The starting design was a 118-residue nanobody, modelled against the strands and neighbouring loops of an Hsp20-type molecular chaperone from Halobacteria.

Target sequence: MSALRDALSDLPDAVFADLLESETSYLLVLDLPGVTAETAELRVEKGRLVVEARRDKRLPAEFDYVREERPLFLDAEVPLPPDAVADEAEASMERGTLEIRLPKREAASERTIPITTGDEDA

Starting nanobody: QVQLVESGGGLVQPGGSLRLSCVDSRSTSSRPFRNWYRQAPGKERELVAALFTSGRAIYADSVKGRFTISRDNAKNTVYLQMRDLKPEDTAVYYCNLEFPSRGYDDPWGQGTQVTVSS

Predicted structure:
Amino acid sequence: MSALRDALSDLPDAVFADLLESETSYLLVLDLPGVTAETAELRVEKGRLVVEARRDKRLPAEFDYVREERPLFLDAEVPLPPDAVADEAEASMERGTLEIRLPKREAASERTIPITTGDEDA
Amino acid sequence: QVQLVESGGGLVQPGGSLRLSCVDSRSTSSRPFRNWYRQAPGKERELVAALFTSGRAIYADSVKGRFTISRDNAKNTVYLQMRDLKPEDTAVYYCNLEFPSRGYDDPWGQGTQVTVSS
């Protein structure tokens, strides 16, 4: 199921992302230049991963903009794959790169469901 | 129609207070406005305050302890309460809800002027 891959096409043009997958996990890597852990929030909301990110565009004082195209905030929403365990997600931010690790739920194994004698006398 | 209207600016003496307001008439927006930026003449535009959906606020170091951002969801209005104003706070203040898009349009409205002079 590649719903997460398809959802990355919905990111704003200014947010670049890689999606990686292993047998046990998804890894989402977002470029958020100028953002720090203190100026970003990551939440899970209604089966979606929600990123709110803010930055300053600090520049030397002697320069003036001729063209200003870099946005001051970088927000994104990405649907979670159905087998992702959001409660166990881990995120880290380093040098404006946000890495989000999403463990996969183990595949259900076939089980025999025990049948017990019901409540006979109450 | 999308419309952000900043108000509450003016001329004030050092040490004074002002409360800025920004009304977001786009009640159908999926992401309500929660940011204040400012730009002084000859300086870069800077983030003054932001209010995350969680309710956590962040502030520029130069205004911490003096400014407070808040939102009234019933009125779709974001406020910036400014206290102990200093001449270096003189700037045009903007509220901004626009997210990055494919366009190159200026995401800023006209803003509201705050002037702090002795």

All structures and effects on binding here were computed predictions, not measurements. Residues were numbered sequentially along each chain, without an antibody numbering scheme.

The binder's CDR2 lay across an acidic patch. Its F52 rested on target T39, A40, E41, E52 and R54, while its T53 and S54 hydrogen-bonded to target E52 and E41, respectively. CDR1 supplied salt bridges, CDR3 leaned on target F73, and framework aromatics covered target L72. Each round mutated the best design so far, called the reference.

Round 1 tried P32Y+R56K, and according to the prediction the variant bound worse than the reference. Binder P32 had no stable partner, but R56 had formed a salt bridge with target E41 and hydrogen bonds to the backbone of target E38 and A40. Lysine keeps the charge but lacks arginine's broad hydrogen-bonding group, a possible cost. The variant could not be placed reliably, so its contacts were unknown.

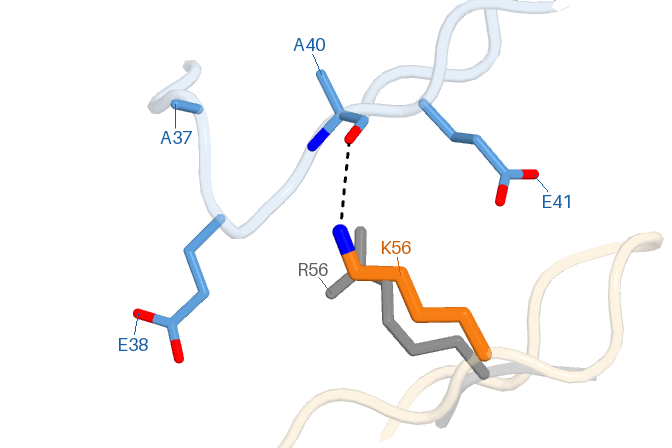
R56K near target E38, A40 and E41, with the old side chain in gray, the new one in orange and target residues in blue. The close-ups each come from a single predicted structure, whose polar contacts are dashed; some don't hold up in repeat predictions, and the text doesn't count them.

Round 2 considered L97A+S101K, for which predicted affinity fell sharply. In the binder's CDR3, L97 had only grazed target F73, and S101 target D13. Such light contacts did not explain the loss, and no dependable pose emerged.

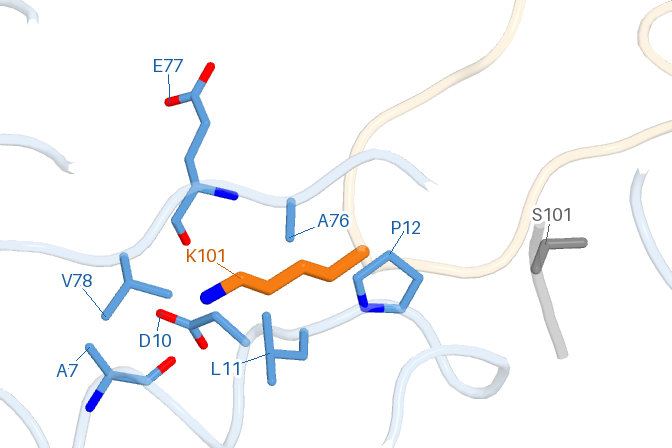
S101K superposed on the reference pose, near target D10, P12 and E77.

In round 3, N35Y+F52I appeared to compromise modelled binding severely. Binder N35 had hydrogen-bonded to target R54, beside the broad footprint of binder F52. The new pose was uncertain, but tyrosine may have crowded a small polar site, or isoleucine may have covered less surface than the flat ring.

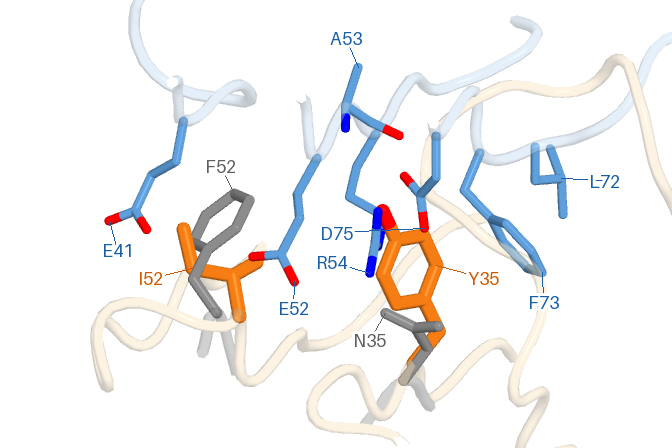
F52I and N35Y superposed on the reference pose, near target E52, R54 and F73.

In round 4, computed binding by R34I+A50E trailed the reference by a wide margin, with no trustworthy pose. Isoleucine could not keep binder R34's salt bridge to target E52, and binder A50 had only brushed target R54. Removing a positive charge while adding a negative one may have suited this acidic target poorly.

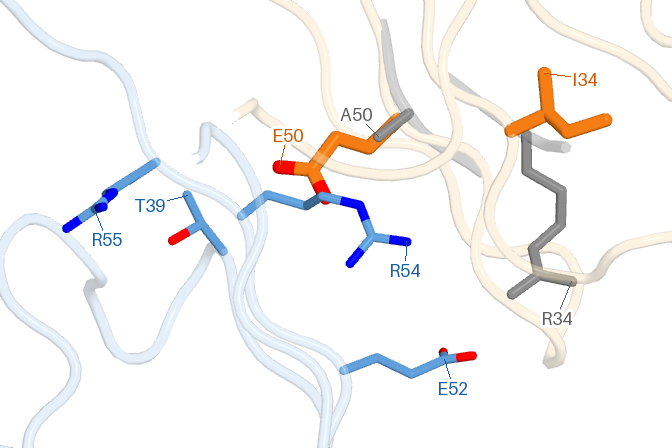
A50E and R34I superposed on the reference pose, near target T39, E52, R54 and R55.

Round 5 introduced F52Y+R56Y, making the nanobody a much looser predicted partner. Both positions had contacted the stretch around target A40 and E41. An added hydroxyl might have fitted badly in the close surroundings of binder F52, but the pose was unresolved and either mutation could have been responsible.

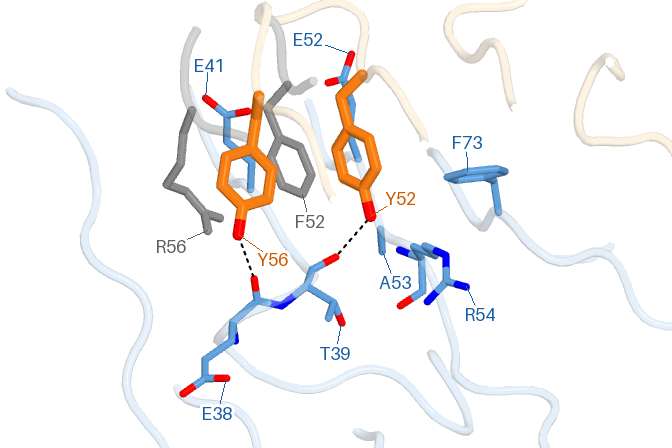
F52Y and R56Y with target T39, E41, E52 and R54.

In round 6, R31L+R56P+S101A was expected to weaken binding greatly. It removed the arginines that had paired with target D75 and E41, along with a lightly engaged serine. Proline might also have distorted CDR2, though there was no reliable model to check.

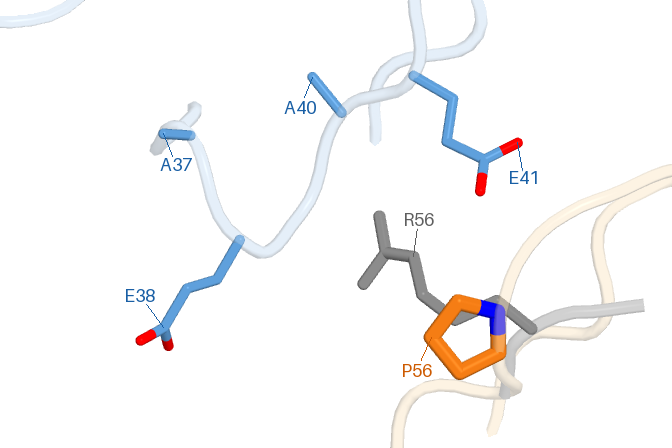
R56P superposed on the reference pose, near target E38, A40 and E41.

Round 7 tested E98Y+P100F+R102Y, which was predicted to bind far worse. Binder E98 and P100 had skimmed target F73 and P12, respectively, and binder R102 had no lasting contact. The variant found no clear placement, perhaps because CDR3 could not accommodate so much aromatic bulk.

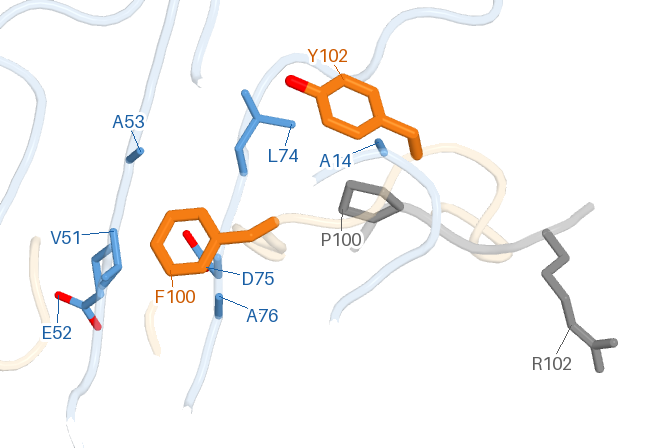
R102Y and P100F superposed on the reference pose, near target A14, E52, L74 and D75.

Round 8 took up R56V+F99I+P100F, and computed affinity dropped steeply. Valine could not reproduce binder R56's polar bonds, and isoleucine replaced the ring that had rested on target F73. P100F had now appeared in two large losses, though never alone, and the pose was again uncertain.

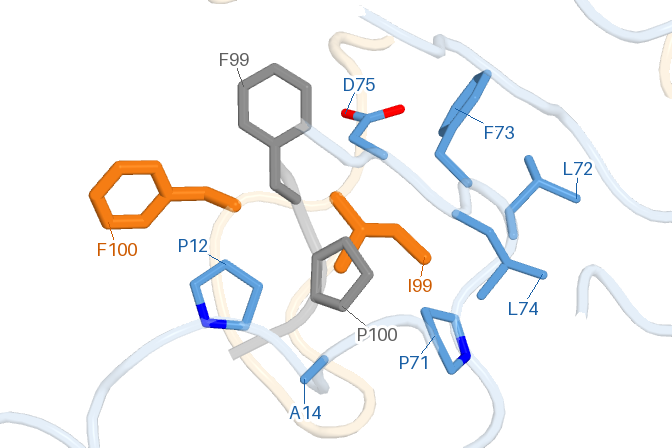
F99I and P100F with target P12, L72, F73 and D75.

In round 9, A50E+S54K+N96L appeared to impair predicted binding. Binder S54 had hydrogen-bonded to target E41, binder N96 had lain against target F73, and binder A50 had made little contact. Lysine could in principle pair with glutamate, but may have been too long here. Without a credible pose, the cause stayed open.

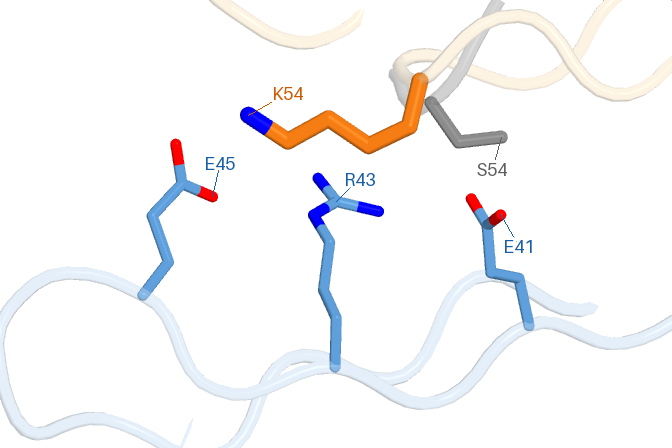
S54K with target E41, R43 and E45.

In round 10, modelled binding by R56F+S101N surpassed the reference, and this variant took its place. Binder F56 gave up the arginine's polar bonds and lay against target E41. Where serine had scarcely reached target D13, binder N101 now pressed on target P12, made a backbone-to-backbone hydrogen bond with target F73, and bonded to both backbone and side chain of target D75. A short amide plausibly suited this strand, although neither mutation was tested alone.

The pose also shifted. Binder F33 settled on target E52 and F73, and binder L47 on target R54. Binder N35, Y37 and E44 lost their respective contacts with target R54, L72 and L59.

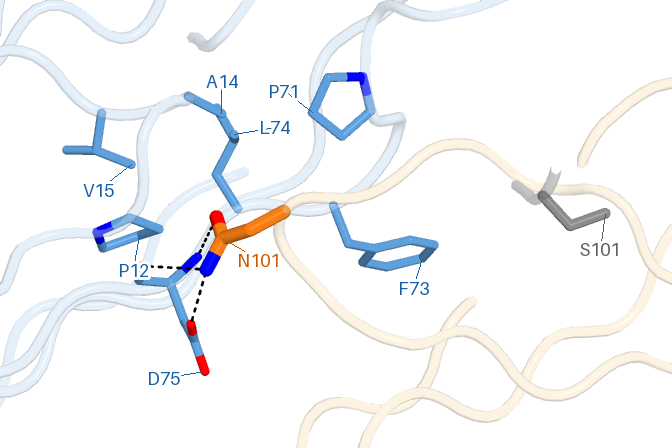
S101N with the earlier binder superposed on the new pose, near target P12, F73 and D75.

Round 11 built in I58Y+N101Y+G103Y, giving a far looser partner in the prediction and no settled pose. Binder I58 had rested on target T39 and R54, and binder G103 had grazed target E69 and P71. Tyrosines may have crowded these sites or disrupted binder N101's hydrogen bonds.

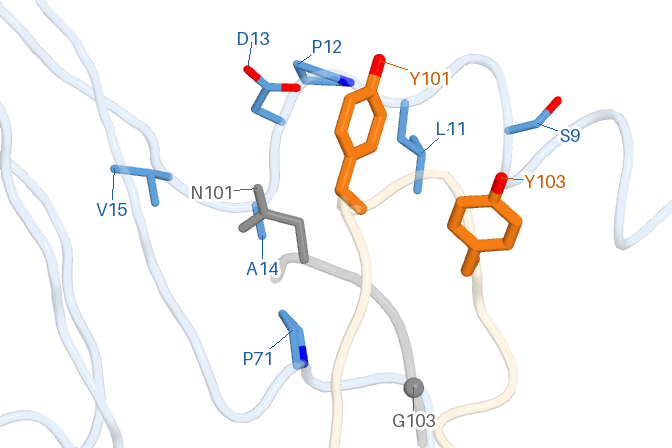
N101Y and G103Y with target P12, D13, A14 and P71.

In round 12, E98W+N101Y was expected to weaken binding substantially. Binder E98 had been lying against target F73, which binder N101 also held through its backbone. The new contacts could not be read, but another large loss involving N101Y suggested that a ring was a poor substitute for the amide.

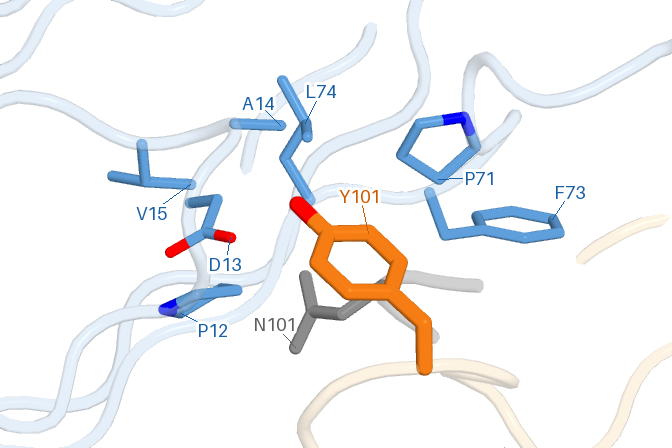
N101Y with target P12, A14, P71 and F73.

Round 13 tried F99I+N101K, which by the prediction bound much worse and lacked a reliable pose. Binder F99 had only a glancing contact with target F73 in this reference, so loss of the asparagine seemed the likelier cause. A positive charge did not rescue the variant, despite the nearby target D75.

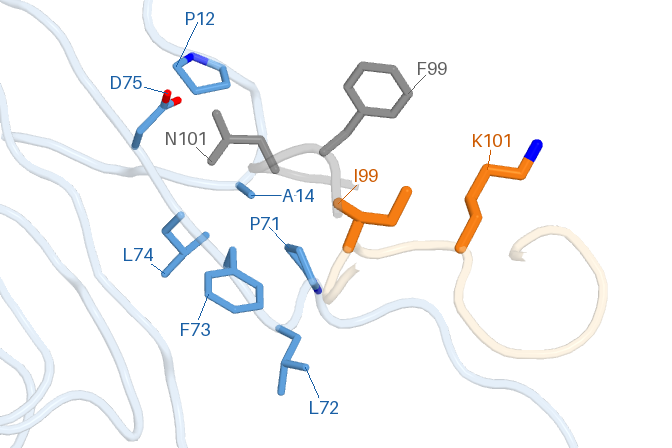
N101K and F99I superposed on the reference pose, near target P12, F73 and D75.

Round 14 considered F56R+P100Q, and predicted affinity was lowered. The restored arginine regained hydrogen bonds to the backbone of target E38 and A40. However, binder Q100 held nothing steadily, whereas proline had fitted against target F73, L74 and D75. The pose moved, recovering some starting contacts but losing the packing of binder F33 and L47. Proline's rigidity may have helped hold CDR3 against the strand.

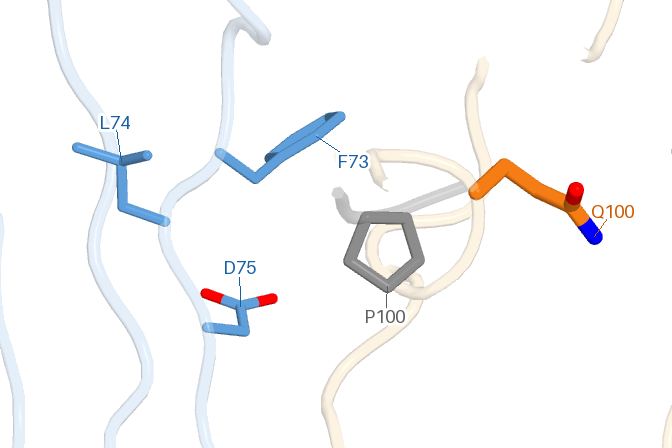
P100Q with target F73, L74 and D75.

In round 15, A50R+I58L appeared to compromise computed binding badly. Binder A50 had sat against target F73, and binder I58 against target T39 and R54. Arginine was plausibly too large for the alanine's space, or repelled by target R54, but no firm pose was available to confirm either idea.

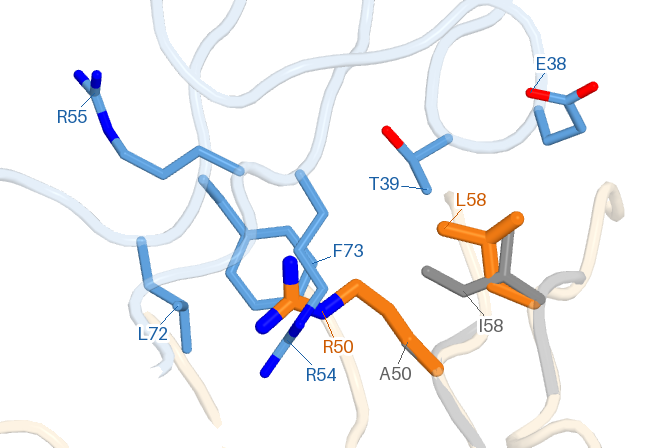
I58L and A50R superposed on the reference pose, near target T39, R54 and F73.

In round 16, predicted binding by R34V+F99Y exceeded that of the reference, and both mutations were carried forward. Binder R34 had by then lost its steady contact, and V34 merely brushed target F73, as did either ring at binder position 99. Elsewhere, binder N35 regained its hydrogen bond to target R54, and the backbone of binder S54 bonded to target E52. Binder A50 and P100 lost packing on target F73 and L74, respectively. The mutated residues' own contacts did not explain the gain, which may have been indirect.

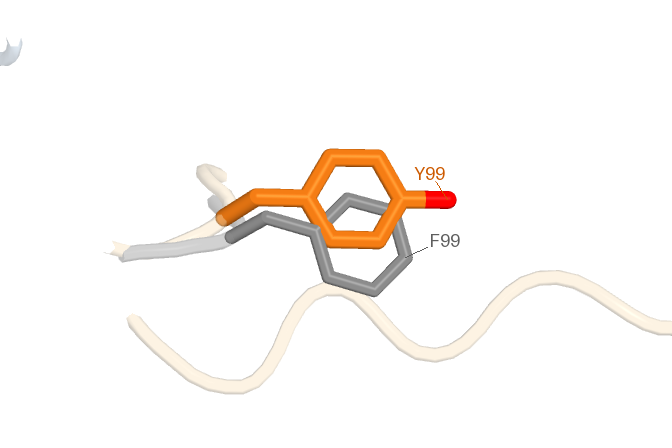
F99Y, with no target residue close enough to be drawn.

Round 17 introduced G103N+Y104G+D105G, yielding a tighter predicted partner that became the reference. Binder G103 had only skimmed the target loop from E68 to P71, whereas N103 hydrogen-bonded to the backbone of target E68, E69 and R70. Binder Y104 had grazed target E68, and neither binder D105 nor the new glycines had a stable partner. The backbone bond from binder S54 to target E52 was lost. The new amide offered the most direct explanation, though added flexibility or one less negative charge near an acidic loop could also have helped.

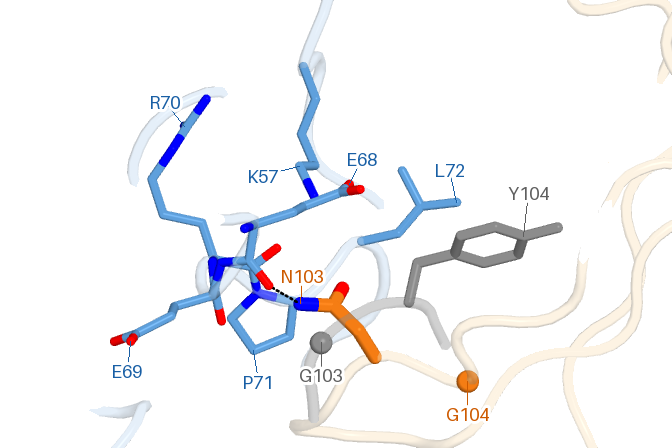
G103N and Y104G with target E68, E69, R70 and P71.

In round 18, F56R+N101S was expected to weaken binding greatly, and the reference was retained. Binder R56 recovered its salt bridge to target E41 and a bond to the backbone of target A40, but binder S101 kept none of the asparagine's contacts. The pose shifted, with binder Y37 leaving target R54 for L72. This reversal of round 10 supported the value of that pair without separating its members.

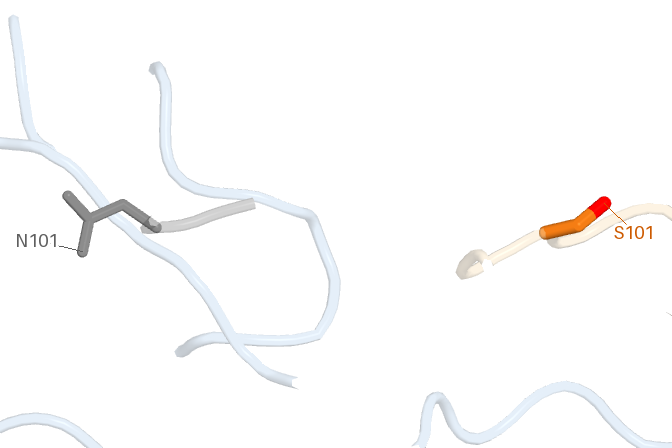
N101S with the earlier binder superposed on the new pose and no target residue close enough to be drawn.

The best design overall came from round 17 and carried R34V+R56F+F99Y+S101N+G103N+Y104G+D105G. It was predicted to bind far better than the start, with moderate confidence in the modelled interface.

Final nanobody: QVQLVESGGGLVQPGGSLRLSCVDSRSTSSRPFVNWYRQAPGKERELVAALFTSGFAIYADSVKGRFTISRDNAKNTVYLQMRDLKPEDTAVYYCNLEYPNRNGGDPWGQGTQVTVSS

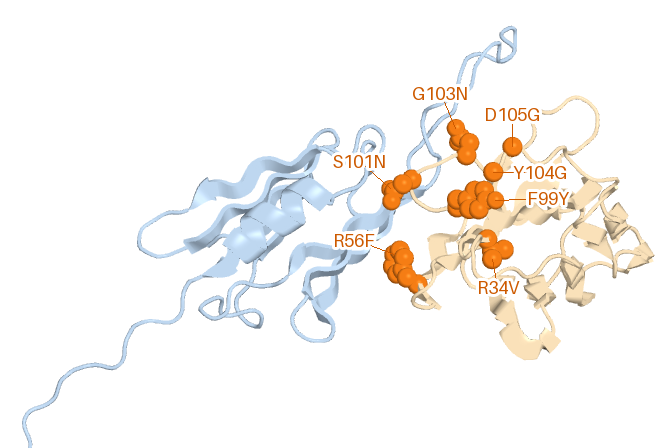
The whole final complex, with the target in pale blue, the binder in pale orange and side chains that differ from the start as orange spheres.

Taken together, the predictions favored a binder that combined aromatic packing with short polar side chains. Binder F52 covered the target surface around T39 to E41 and E52 to R54, supported by binder F33, F56 and I58. Binder T53 and S54 offered hydrogen bonds to target E52 and E41, and binder N35 and Y37 did so to target R54. In CDR3, the favored residues were proline at 100, asparagine at 101 against target F73 and D75, and asparagine at 103, followed by glycines, against the backbone of target E68 to R70.

The predictions disfavored variants that replaced binder F52 or P100, put a charged residue at binder position 50, or exchanged binder N101 for tyrosine, lysine or serine. Because mutations always came in groups, these preferences remained inferences. Although the target was acidic, the best predicted interface kept none of the starting salt bridges and relied instead on close packing and hydrogen bonds, many of them to the target's backbone.